# Designing a minibinder for a Eucalyptus pectinesterase inhibitor domain

The starting design is a 63-residue minibinder with two helices joined by a loop. It lies against a mostly helical patch of its target, a pectinesterase inhibitor domain-containing protein from Eucalyptus. All structures and binding outcomes here are computer predictions, not measurements.

Target: MLNVTTAEAADTLSYIKALVKRKVDPAEAKPLEYCAGLYSPMARLTLPLAAKALIQGRYRFADYRLAEAAMQPPTCEGRFGGAVESPLTDRNVLAHDLCAVSMDIVNQLMKG

Starting binder: MKREELIKKFIKAVEIAKEILAEYAESFPGKDEKRDKIAKELFLALSIIRHEAKRFLKALEEE

Modelled complex:
């Protein structure tokens, strides 16, 4: 589960960077750059730390890191509004839902 | 030069605080769900602060 979640976050980061590269108008590029700043540490740090914690049996540590990761896609989506429609809505929903499922699994492990 | 270094140190300090809080939660599992929720919310607030501090650093570097 966490390998899939990390891969989805990294793919979304790559997709965001490609979109930023194509945008000339700062009004369109700024929300995308903001989202890249959320997804980059999510894919490169937060989710890998959660995976390491799970391997070590540190379920509360994993839960905290998954919750951190789960907040990033909705935060990214919320940056869009006004005149710019989000091109990331489906990806943000998927990334959030994968984190939420992973947290549910971790919580079941804590219950034993 | 020096101001950017100070903000980088602040960012590192925030990440260290997050690690300490997560270690606390792991080492002393709560018997009270309310306390566990507050600790988790604090961890998430620190994550927001770290993100905004990185944006601040980027703005300084662009001057």
């Amino acid at each position: 589960m966490l390998n899939v979640t990390t891969a989805e976050a990294a793919d979304t980061l790559s997709y965001i960077k490609a979109l930023v590269k194509r945008k000339v108008d700062p009004a369109e590029a700024k929300p995308l750059e903001y989202c890249a700043g959320l997804y980059s540490p999510m894919a490169r740090l937060t989710l890998p730390l959660a995976a390491k914690a799970l391997i070590q049996g540190r379920y509360r540590f994993a839960d905290y890191r998954l919750a951190e990761a789960a907040m990033q896609p909705p935060t990214c989506e919320g940056r869009f509004g006004g005149a710019v429609e989000s091109p990331l809505t489906d990806r943000n929903v998927l990334a959030h839902d994968l984190c939420a499922v992973s947290m549910d699994i971790v919580n079941q492990l804590m219950k034993g | 030069m020096k101001r950017e270094e100070l903000i980088k140190k602040f960012i590192k300090a925030v990440e260290i605080a997050k690690e300490i809080l997560a270690e606390y939660a792991e080492s002393f599992p709560g018997k009270d769900e309310k306390r566990d929720k507050i600790a988790k919310e604090l961890f998430l607030a620190l994550s927001i602060i770290r993100h905004e501090a990185k944006r601040f650093l980027k703005a300084l570097e662009e001057e």

The binder's helix 1 faces target F61, Y64 and R65, and its loop passes target R60. Helix 2 runs from there across target Y64, E68 and M71 to Y34. Each candidate adds mutations to the incumbent, the best binder so far, and is compared with it.

## The middle of the interface and its edges

Q: What does F43K, in helix 2, do?

A: It comes out far behind in the prediction. Binder F43 rests against target Y64, R65 and E68, whereas the lysine candidate cannot be placed reliably. Replacing the ring with a charge probably removes a central anchor.

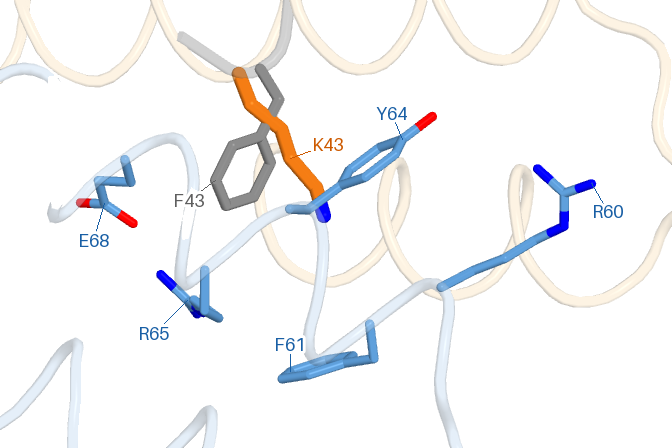
F43K laid onto the earlier design's pose near target Y64, R65 and E68, with the old side chain gray, the new one orange and target residues blue. Each close-up shows one of several predicted models, with close polar atoms joined by dashes; the text goes by what most predictions agree on, which may be fewer bonds.

Q: How does R35G, also in helix 2, fare?

A: The prediction puts it about level. Neither arginine nor glycine makes lasting contact with the target here, so the incumbent stays.

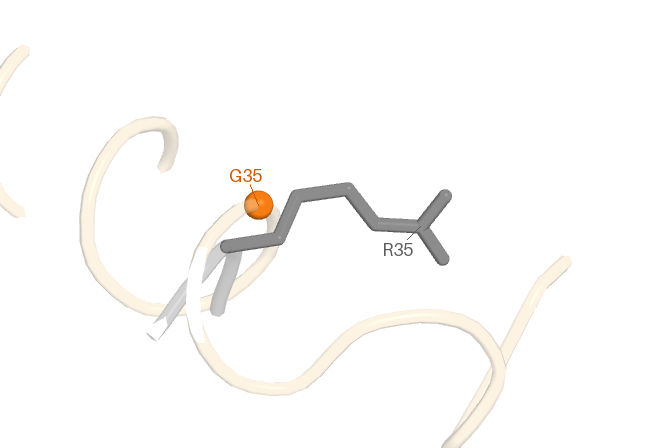
R35G, with no target residue close enough to draw.

Q: And K18M, in helix 1?

A: This candidate comes out behind in the prediction. Binder K18 forms a salt bridge with target E68, despite lying near the positive R65. Methionine cannot supply that charge pairing, which may be why the modelled pose becomes uncertain.

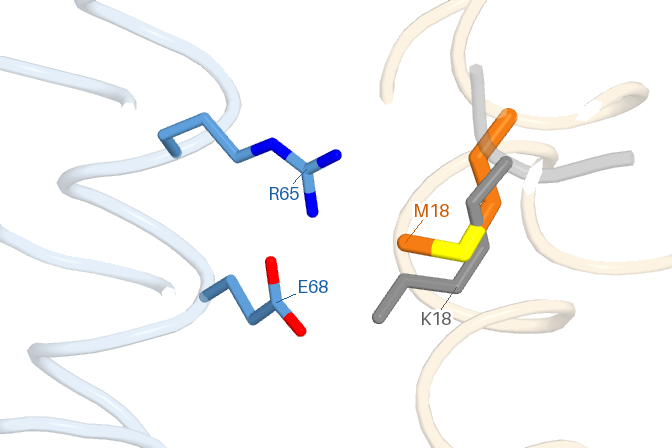
K18M beside target R65 and E68.

## Around target R60, F61 and M71

Q: What happens with A22G + F28L, in helix 1 and the loop?

A: The pair comes out ahead in the prediction and becomes the incumbent. Binder A22 leans on target F61, which glycine only grazes. F28 has no steady contact, but L28 lies against target R60 and makes a backbone hydrogen bond to it, as does binder G30. The loop may be settling closer, though neither mutation can be credited alone.

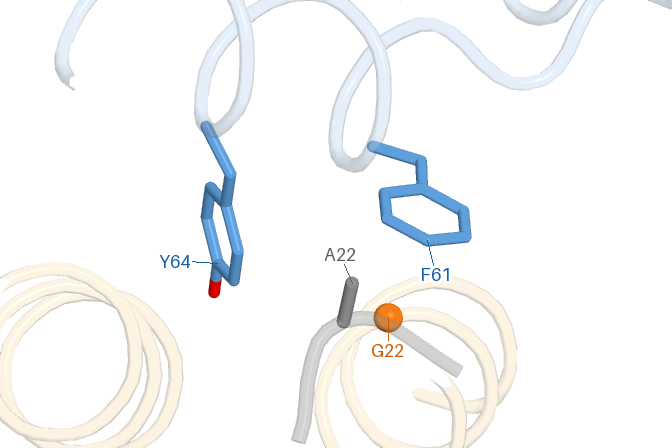
A22G near target F61 and Y64.

Q: How does L44F, in helix 2, compare?

A: It comes out ahead in the prediction and is carried forward. Leucine touches target A67, E68 and M71, while phenylalanine contacts only M71. Aromatic rings pair well with methionine, which may outweigh the lost contacts, including binder S47's hydrogen bond to target E68.

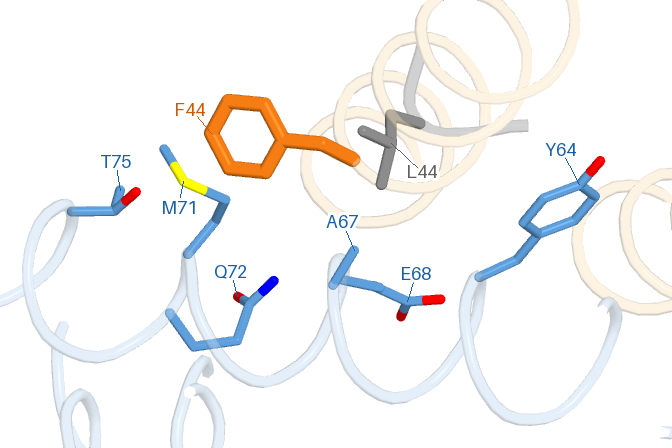
L44F near target A67, E68 and M71.

Q: What about E26M, in helix 1?

A: Predicted binding is about level, and the incumbent stays. Glutamate touches target R58 and hydrogen-bonds to the backbone of Y59, R60 and F61. Methionine simply nestles against R58, R60 and F61, so packing can apparently stand in for those bonds.

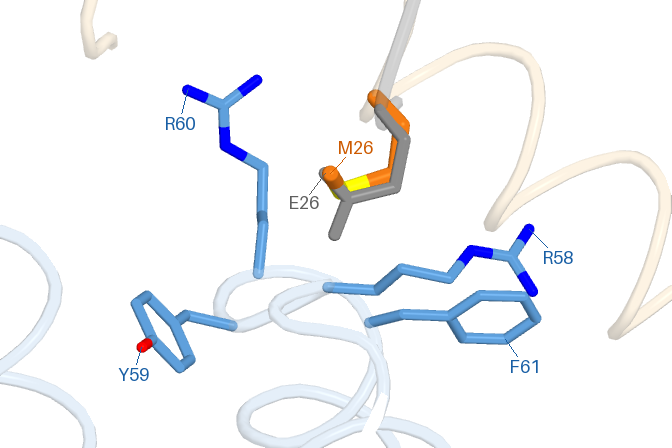
E26M beside target R58, Y59, R60 and F61.

Q: Where does L28Q + D36Y, in the loop and helix 2, land?

A: Far behind in the prediction. Q28 loses leucine's backbone hydrogen bond to target R60, and binder G30 loses its own. Y36 replaces an aspartate that hydrogen-bonds to target Y64, and itself contacts R60, D63 and Y64. The loop's looser hold may be the cost, but either mutation could cause it.

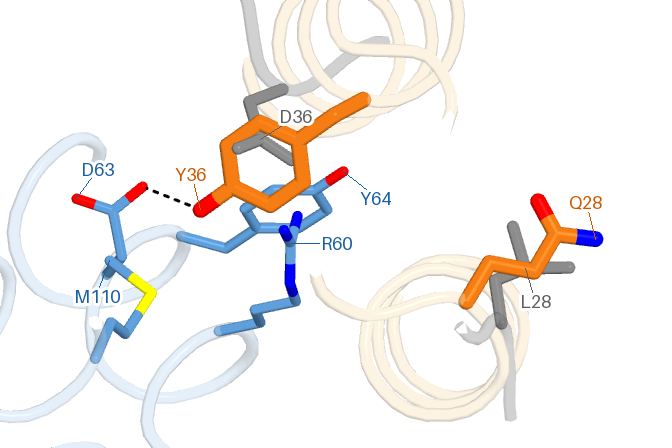
D36Y and L28Q near target R60, D63 and Y64.

## Helix 1 opposite target F61 and R65

Q: What comes of E19D + R55W, one in each helix?

A: Together they come out behind in the prediction. The shorter D19 keeps the salt bridge with target R65 but no longer touches F61. W55 contacts target E33, where arginine lies against Y34. Either lost aromatic partner could matter.

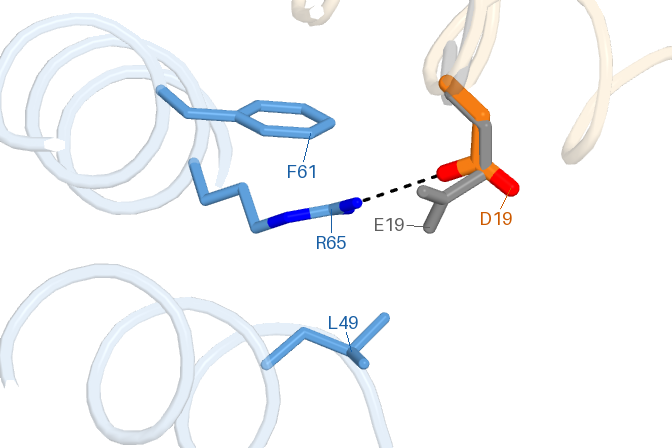
E19D near target L49, F61 and R65.

Q: How does K18Y fare?

A: In the prediction it falls behind. Tyrosine touches target R65 and E68, but offers E68 a hydrogen bond in place of lysine's salt bridge. Binder E19 also loses its hold on target F61 and R65. Taken with K18M, this suggests a preference for positive charge here.

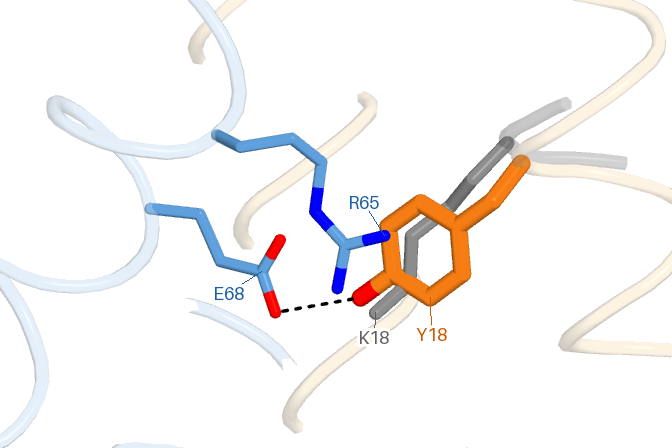
K18Y beside target R65 and E68.

Q: What does E19Q do?

A: It comes out about even in the prediction and is not kept. Glutamine preserves the packing on target F61 and turns the salt bridge with R65 into a hydrogen bond. A polar group with glutamate's reach seems sufficient, even without charge.

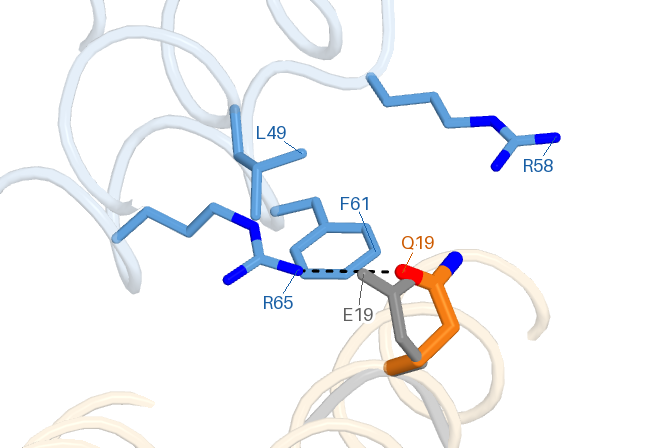
E19Q near target F61 and R65.

Q: And G22F?

A: The candidate comes out far behind in the prediction. Glycine barely brushes target F61, while phenylalanine presses on F61, Y64 and R65. Binder E19 loses F61, and binder E23 loses its salt bridge with target R58. The bulky ring probably props helix 1 out of position.

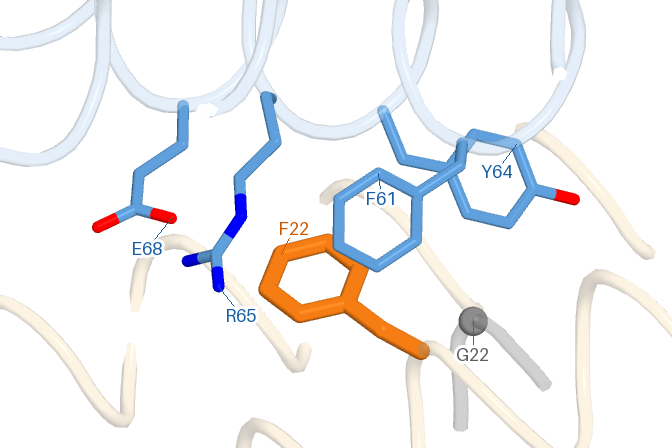
G22F beside target F61, Y64 and R65.

## The outer parts of the interface

Q: What is the result of F44I + H51S, both in helix 2?

A: The prediction leaves this pair far behind. I44 touches target A67 and E68 instead of M71. Binder H51 lies against target Y34, G37 and L38 and hydrogen-bonds to the G37 backbone, while serine holds none of these. Both losses plausibly loosen helix 2, in unknown proportions.

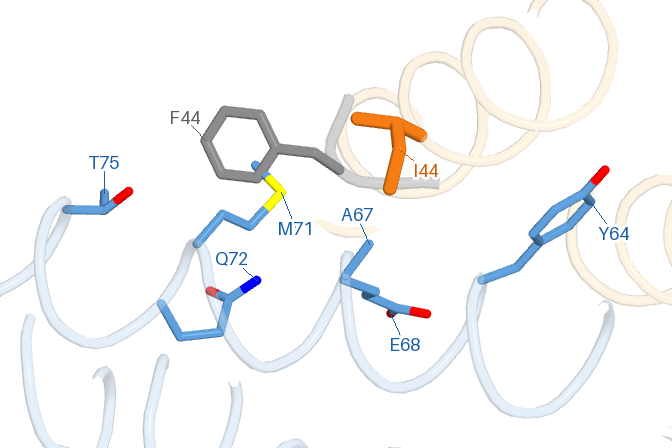
F44I near target A67, E68 and M71.

Q: How does E26D compare?

A: It comes out ahead in the prediction and is the new incumbent. Aspartate gives up glutamate's hydrogen bonds to the target backbone and forms a salt bridge with target R58, as binder E23 loses its own. Binder L28 now packs against target R60, and binder E15 pairs with target R65. The shorter acid may let this end seat better.

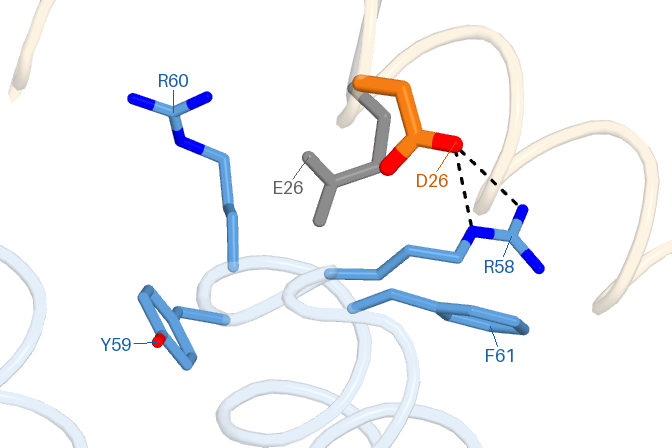
E26D beside target R58, Y59, R60 and F61.

Q: What happens with R55H?

A: This one comes out far behind in the prediction. Arginine lies against target Y34, whereas histidine finds no stable partner, and binder S47 loses a hydrogen bond to target Q72. As tryptophan also misses Y34, arginine's long, flexible side chain may be what secures this end.

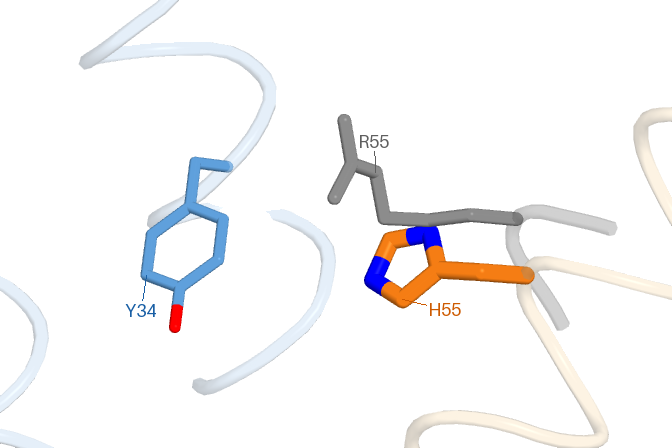
R55H beside target Y34.

## Around target Y64 and R65

Q: How does A25G + S47A, one in each helix, do?

A: It comes out behind in the prediction. Binder A25 packs against target R60 and Y64, with a backbone hydrogen bond to R60, but glycine scarcely meets either. A47 still touches target E68 yet lacks serine's hydroxyl for bonding to Q72. The two effects cannot be separated.

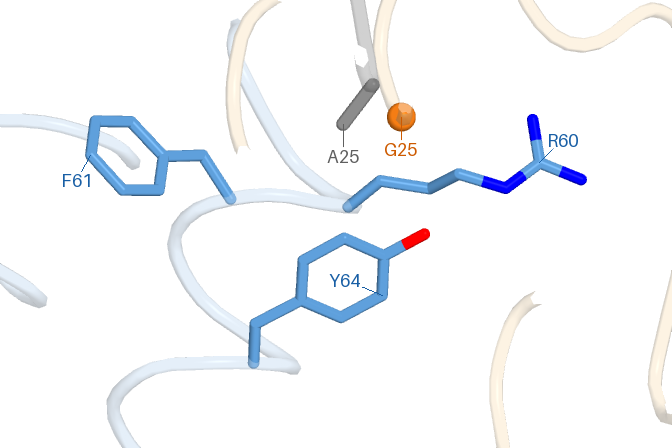
A25G near target R60, F61 and Y64.

Q: What about A39G, in helix 2?

A: The prediction places it behind. Alanine's methyl group rests on target Y64, which glycine hardly reaches, and binder D26 loses its salt bridge with target R58. The methyl probably fills a useful space, and glycine may also weaken the helix.

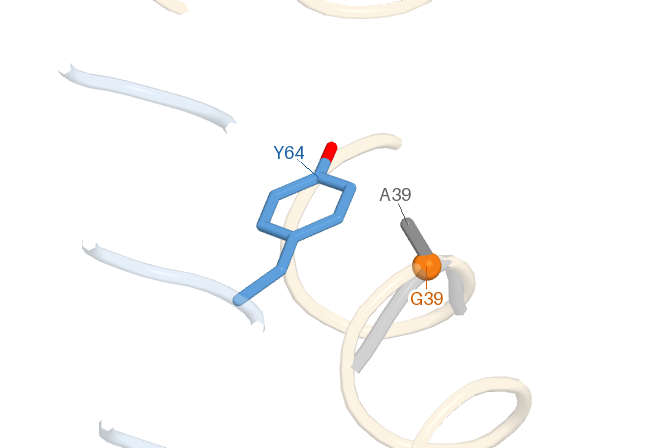
A39G beside target Y64.

Q: How does E19Y fare?

A: It comes out far behind in the prediction. Tyrosine packs on target F61 but gives up glutamate's salt bridge with R65. Since glutamine is tolerated, the likely problem is bulk or the absence of any polar link to R65, rather than charge alone.

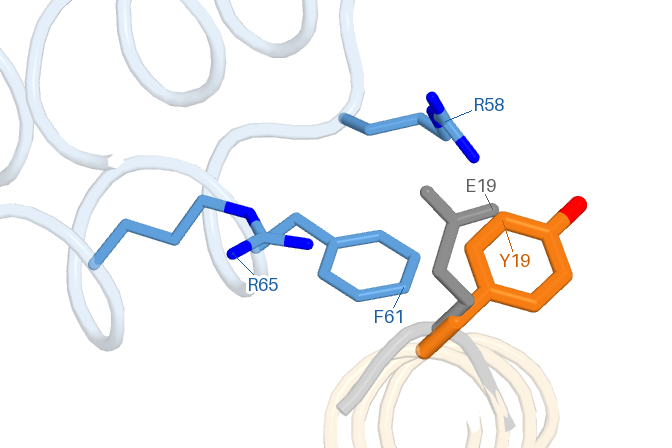
E19Y near target R58, F61 and R65.

## What this target wants

The best design carries A22G + E26D + F28L + L44F and comes out far ahead of the start in the prediction, with a confidently modelled interface.

Final binder: MKREELIKKFIKAVEIAKEILGEYADSLPGKDEKRDKIAKELFFALSIIRHEAKRFLKALEEE

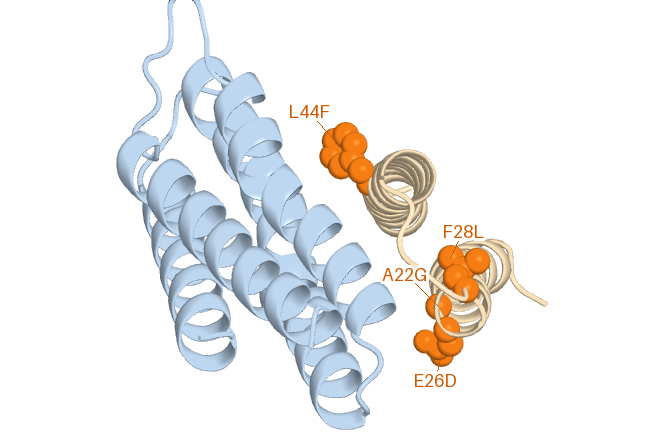
The final complex, with the target pale blue, the binder pale orange and side chains that differ from the start as orange spheres.

The predictions favor aromatic rings at binder positions 43 and 44, the first against target F61 and Y64, the second against M71. Nearby space appears tight, suiting glycine at binder position 22 and alanine at 39, and perhaps at 25.

Around this core, they favor matched polar partners: binder K18 for target E68, glutamate or glutamine at 19 for target R65, and aspartate at 26 for target R58. The binder's loop does best close to target R60, and R55 appears to hold the far end on target Y34. Binder L28, D36, S47 and H51 are worth keeping, though their mutations are tested only in pairs.

The changes to avoid, according to the predictions, are lysine at binder position 43, bulky rings at 19 or 22, neutral replacements at 18, glycine at 39 and histidine at 55. Extra contacts alone are a poor guide, because a larger side chain can touch more of the target while its neighbors lose their hold.